# Minibinder variants against a class I SAM-dependent methyltransferase

The target is a class I SAM-dependent methyltransferase: MNEKFIQLSRELKHRPILEKALGHFPNLPLVAIDCGCGAGNESAYLLSKGFNVHAFDISIDAQKFCAERFKDDSKFIFYHESFENFNFPSASLIIASLSLFFCEPSYFYSVIKRMINALPKGGILIVDLLGTQDEWVAREPAKFIGFTYQDIADLFLFEFNLLFHKEIDENLPLLSGGIKAWHFHMLILQKK

Starting binder: MSKEEKLFEEGLKRFAEYIKNPEKALELFEESASDISAADKAYLSLQYFLIGKADEEILKEME

A model of the two together, with the target as the first chain:
Amino acid sequence: MNEKFIQLSRELKHRPILEKALGHFPNLPLVAIDCGCGAGNESAYLLSKGFNVHAFDISIDAQKFCAERFKDDSKFIFYHESFENFNFPSASLIIASLSLFFCEPSYFYSVIKRMINALPKGGILIVDLLGTQDEWVAREPAKFIGFTYQDIADLFLFEFNLLFHKEIDENLPLLSGGIKAWHFHMLILQKK
Amino acid sequence: MSKEEKLFEEGLKRFAEYIKNPEKALELFEESASDISAADKAYLSLQYFLIGKADEEILKEME
Repeated sequence: MNEKFIQLSRELKHRPILEKALGHFPNLPLVAIDCGCGAGNESAYLLSKGFNVHAFDISIDAQKFCAERFKDDSKFIFYHESFENFNFPSASLIIASLSLFFCEPSYFYSVIKRMINALPKGGILIVDLLGTQDEWVAREPAKFIGFTYQDIADLFLFEFNLLFHKEIDENLPLLSGGIKAWHFHMLILQKK
Repeated sequence: MSKEEKLFEEGLKRFAEYIKNPEKALELFEESASDISAADKAYLSLQYFLIGKADEEILKEME
């Protein structure tokens, strides 16, 4: 993801799913992790709500962009790290907006376990996971993991209440002029 | 018009209609054309659709 991508992404608002999730936020320390933060749109919202934010992204252009964007905010810390290498601090909220499905499949479940273990009782996890009908899962199954609802239940529901689940399964237009079959799950989870 | 140019114009029309903003759609198509990989174009396309389409349903539920 280069500088131009990040500049175009910056023009977007933060995801409204984050606002919905904060409606369930309990009396916990205001510490959040923004996984694959990109232009920092979710981080900016969390900072405005008083959170200390740990943000990471593998993109050097995201690092440069966020360093300038948040240069005057001492509650923001950027880590130039991958999901695979990030050392998850204890946090009350973790968001991986459209980012976790880029994690290498061989590390995916260990990363998920580390994210879960970073959260206390009542802590919130917001993630997007690809579904089994997604075009990327179909074409590159060695690179992308597709999930059914049962897979999500098996992965999370022993330790989490599922507060919100929305499944997107649509053919959507692309900036390239083509169409992609998108299939993914939007999740808000709260640790029991 | 070449097949590629026709597909591009049809794609731009679809995207412009979907976000209901033909000026922004054209800007995005032009600014992404040479500097953004095909995979990153797909990702950016999803970001624009989510904010404008899927997350609207969430906002309605919040109201």

Every structure and binding effect here is predicted by computation rather than measured.

## E17K and Y43R

With E17K and Y43R, the complex is predicted to form more readily. In the binder's first loop, E17 has no steady partner, whereas K17 makes a backbone hydrogen bond to target K13. On helix 3, R43 keeps tyrosine's contacts with target F5 and F102 but gives up M1 and L98. The pose also shifts, so neither change can take the credit alone. Both carry forward.

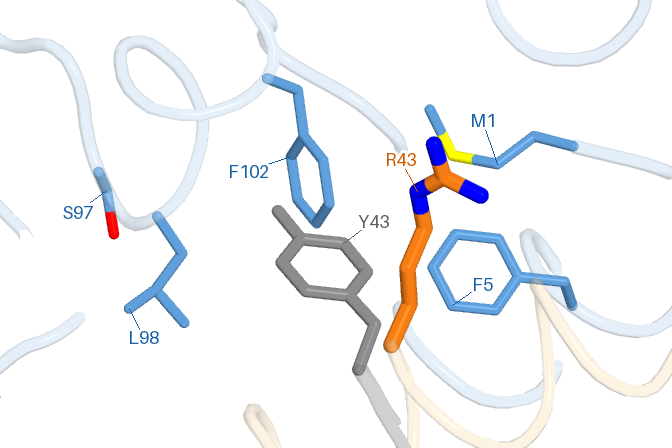
Y43R, with the old side chain gray, the new one orange, and target M1, F5, L98 and F102 blue. Each close-up shows one of several predicted models, with close polar atoms joined by dashes; the description keeps to bonds found in a majority of the models.

## Y48A and A54W

Together, Y48A and A54W make the modelled binder far less sticky than the best design so far. On helix 3, Y48 hydrogen-bonds to the backbone of target L8 and lies against L8 and L12, while alanine only grazes L12. W54 trades target M186 for E170. Lost packing or added bulk could be responsible.

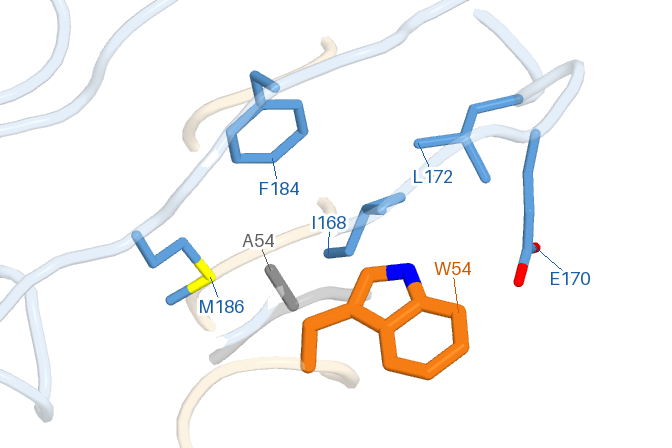
A54W beside target I168, E170 and M186.

## S32R and R43H

The pair S32R and R43H is predicted to be unfavorable for binding. R32 on helix 2 still meets target K4, and H43 still meets target F5 and F102. Placing arginine beside lysine may cause repulsion, although binder L44 also loses target L175.

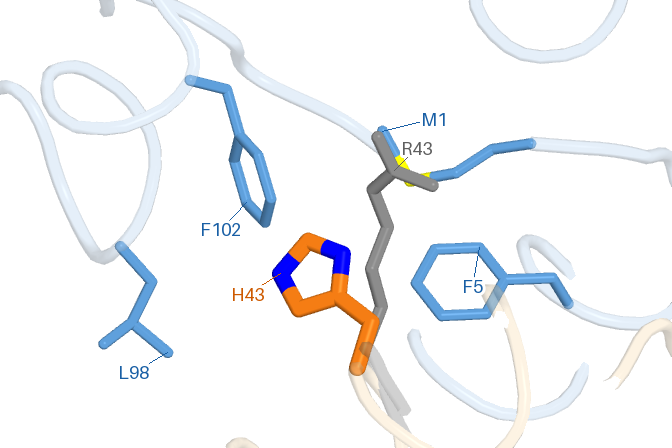
R43H near target F5 and F102.

## A25K

A25K badly underperforms the best design so far in predicted binding. A25 on helix 2 rests against target E11, and the variant has no reliable bound arrangement. Lysine could in principle pair with glutamate, but probably lacks room here.

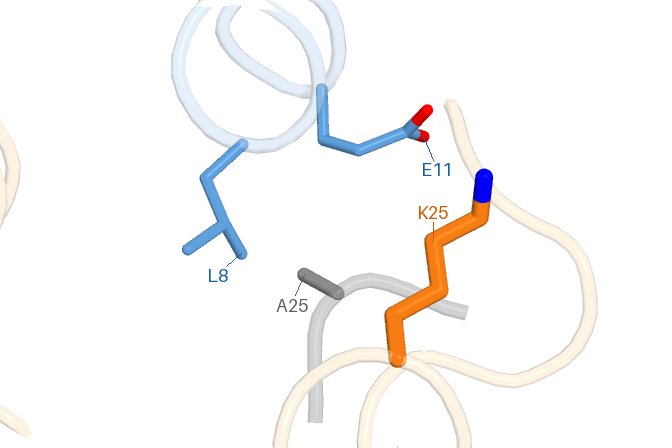
A25K laid onto the earlier pose, near target L8 and E11.

## L28G

The L28G variant is expected to bind far worse. L28 on helix 2 covers target Q7 and L8, and without it the binder cannot be placed confidently. Glycine removes that hydrophobic cover and may also loosen the helix.

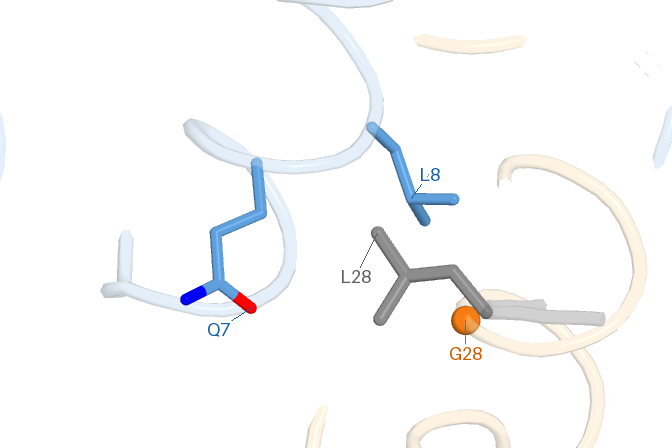
L28G beside target Q7 and L8.

## Q47F

With Q47F, the modelled complex forms far less readily. Q47 on helix 3 sits against target F5 and L12 and hydrogen-bonds to S9. The variant's pose is uncertain, but phenylalanine's ring cannot supply that bond and may be too bulky.

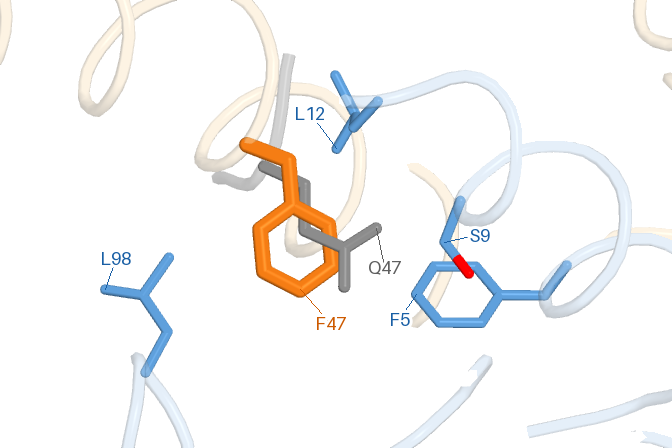
Q47F among target F5, S9 and L12.

## L59D

L59D renders the binder stickier in the prediction, and it carries forward. Near the end of helix 3, leucine leans on target P16, which aspartate only brushes. Elsewhere, binder E61 gains a salt bridge to target K166 and binder F49 reaches target P173, while some other contacts lapse. The benefit may therefore be indirect.

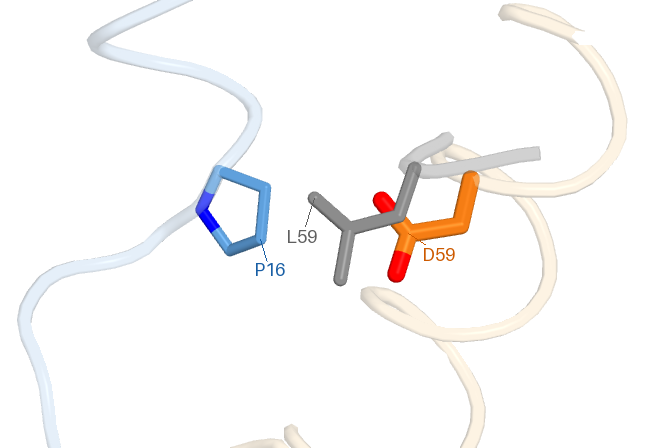
L59D beside target P16.

## K17L

K17L is computed to be highly unfavorable for binding. The loop residue loses its backbone hydrogen bond to target K13, the pose shifts, and binder L7 and F8 lose hydrophobic contacts. Leucine has the same backbone groups, so the side chain may matter through how the loop sits.

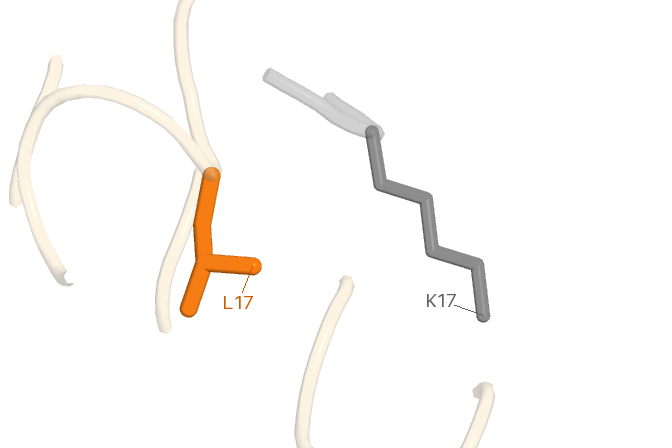
K17L, with the old binder laid onto the new pose.

## A54F

A54F underperforms the best design so far in predicted binding. On helix 3, alanine touches target M186, and phenylalanine adds target I168 and F184. The contacts don't explain the decline, though crowding is possible.

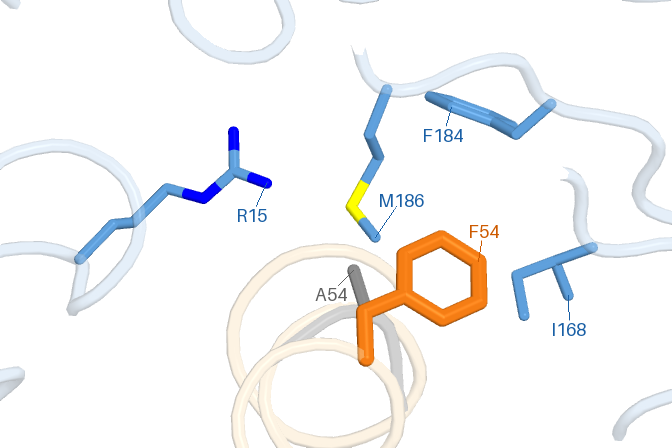
A54F near target I168, F184 and M186.

## Y18I and I19V

The variant with Y18I and I19V is predicted to bind far worse. In the loop, I18 keeps the backbone bond with target K13 but contacts L12 instead of P16, while V19 settles against target E11 and L12. Binder L7 and F8 lose contacts, suggesting that the reshaped loop disturbs helix 1. The two changes cannot be separated.

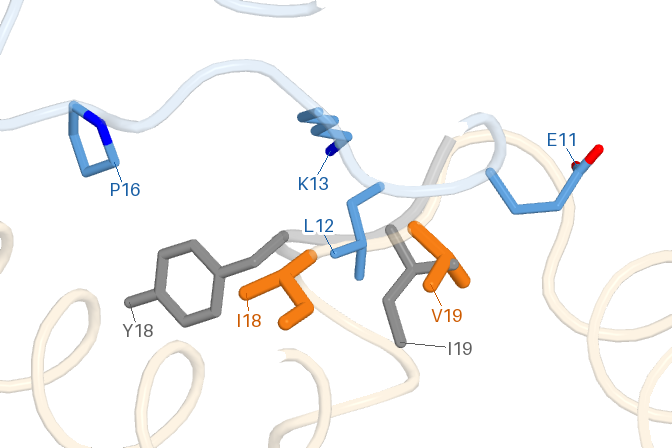
Y18I and I19V near target E11, L12, K13 and P16.

## F49E

After F49E, the complex is expected to form much less readily. F49 on helix 3 lies against target P173 and L175, which glutamate hardly reaches. A carboxylate is probably a poor match for this nonpolar patch.

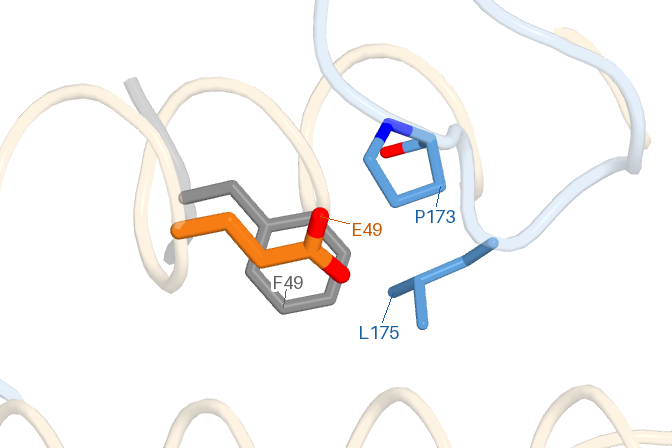
F49E beside target P173 and L175.

## R43Y

R43Y leaves the modelled binder about as sticky as before, so R43 stays. Arginine now contacts only target F5. Tyrosine adds target M1, F102 and a hydrogen bond to the L98 backbone, with no net benefit. This hints that E17K drove the earlier paired gain, although the background now includes L59D.

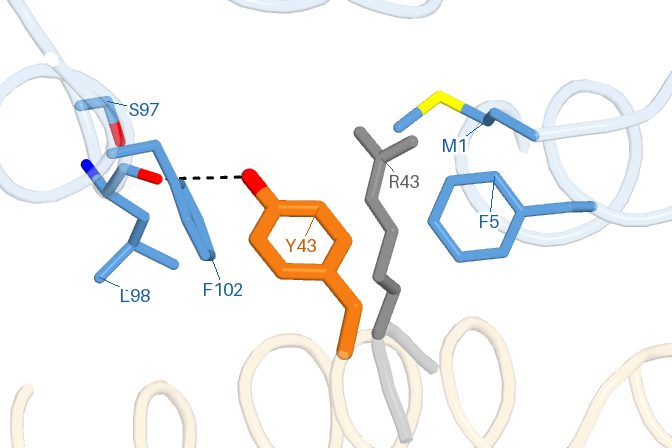
R43Y among target M1, F5, L98 and F102.

## K41N

K41N is predicted to be strongly unfavorable for binding. Either residue at this helix 3 site touches target L175 and S176, so the local contacts offer no explanation. Binder Y18, R43 and L46 lose packing elsewhere, which may reflect a subtle change in seating.

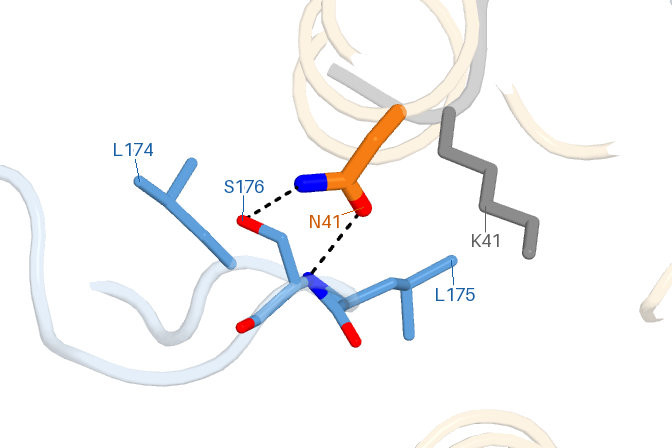
K41N near target L175 and S176.

## I51N and I58F

I51N with I58F falls far behind the best design so far in computed binding. On helix 3, N51 exchanges target R15 and L98 for L12 and a hydrogen bond to the K13 backbone. F58 loses isoleucine's hold on target P16, I17, F164 and M186, and the pose shifts. Vacating that hydrophobic patch is a plausible cause, but neither change is tested alone.

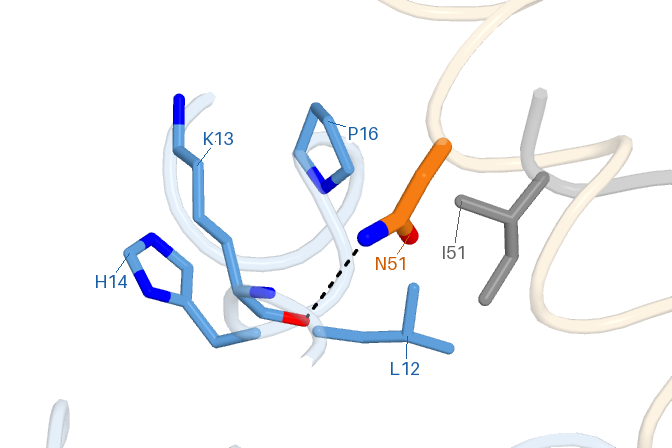
I51N near target L12 and K13, with the old binder laid onto the new pose.

## K24E and S45L

The variant carrying K24E and S45L is predicted to bind much worse, and no dependable pose emerges. On helix 2, K24E replaces a salt bridge to target E11 with a like charge. On helix 3, S45L puts a bulky side chain where serine hydrogen-bonds to the backbone of target L175. Either could do the damage.

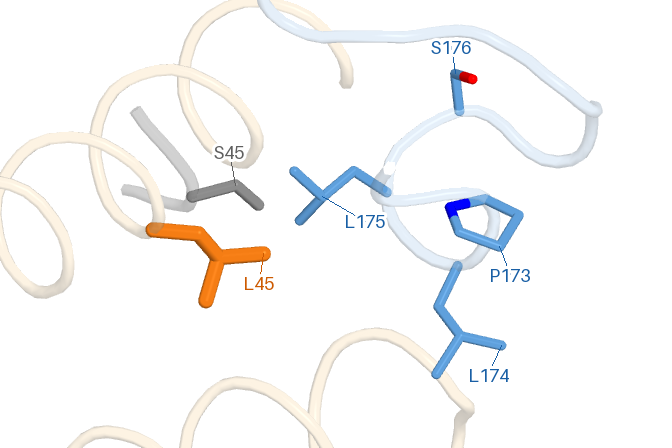
S45L beside target L174 and L175.

## Y48R

With Y48R, the predicted complex forms far less readily, and the binder's placement becomes uncertain. Arginine can donate hydrogen bonds but presumably cannot reproduce the ring's fit against target L8 and L12. That agrees with the earlier variant containing Y48A.

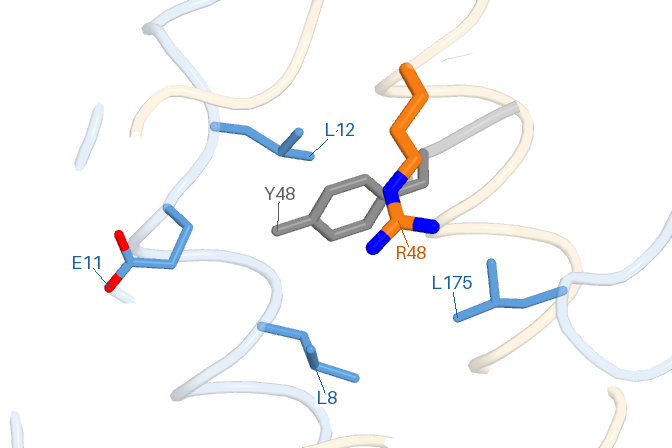
Y48R near target L8, E11 and L12.

## I51G

I51G makes the modelled binder stickier, and it carries forward. Isoleucine presses against target R15 and L98, whereas glycine scarcely touches L98. Reduced contact doesn't explain a gain, but removing the branched side chain may let helix 3 seat more comfortably.

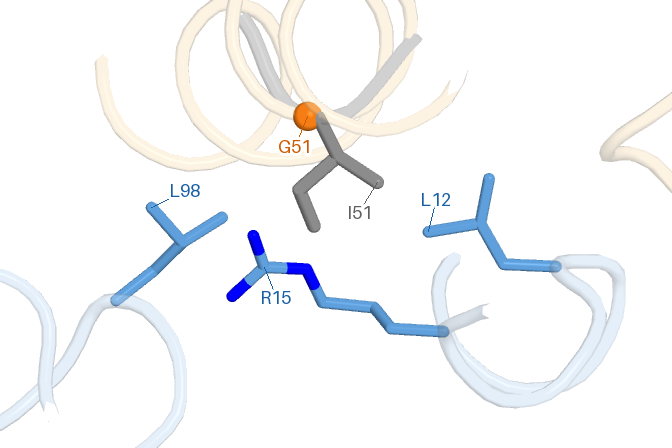
I51G near target L12, R15 and L98.

## K17W

K17W is predicted to be very unfavorable for binding. K17 makes the backbone hydrogen bond to target K13, while the tryptophan variant has no trustworthy pose. As with leucine, a hydrophobic side chain seems ill suited to this loop position.

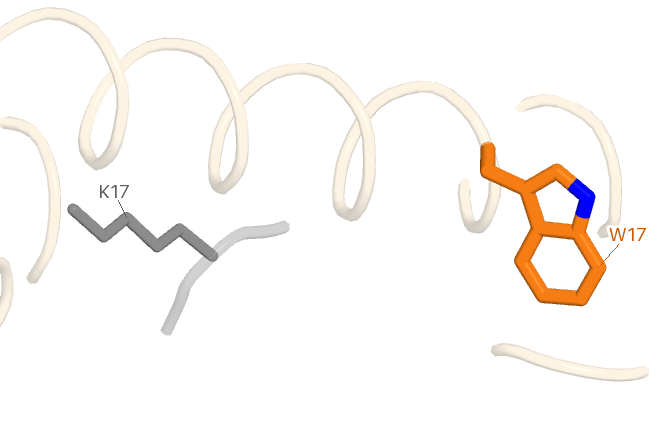
K17W laid onto the earlier design's pose.

## What this target wants

The best design overall combines E17K, Y43R, I51G and L59D. It has a confidently modelled interface and is predicted to bind far better than the start.

Final binder: MSKEEKLFEEGLKRFAKYIKNPEKALELFEESASDISAADKARLSLQYFLGGKADEEIDKEME

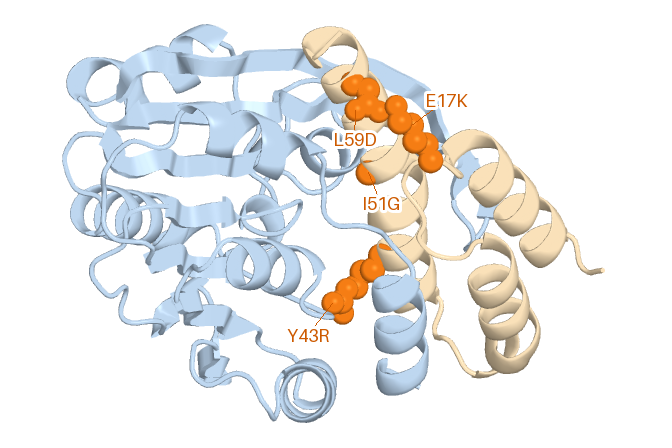
The final complex, with the target pale blue, the binder pale orange and the changed side chains as orange spheres.

The predictions favor a hydrophobic core, with binder L28 and Y48 against target L8 and binder F49 against target P173 and L175. Binder I58 probably belongs here too, covering the patch around target I17 and F164. Among polar binder residues, they favor lysine at 17 and 41, and glutamine at 47 to bond with target S9. Binder K24 and S45 look worth keeping, though they are only tested together.

Small side chains are preferred at binder positions 25, 51 and 54, aspartate beats leucine at 59, and 43 accepts arginine or tyrosine. The predictions argue against hydrophobic residues at 17, charges in place of the rings at 48 and 49, and bulk added merely to touch more of the target.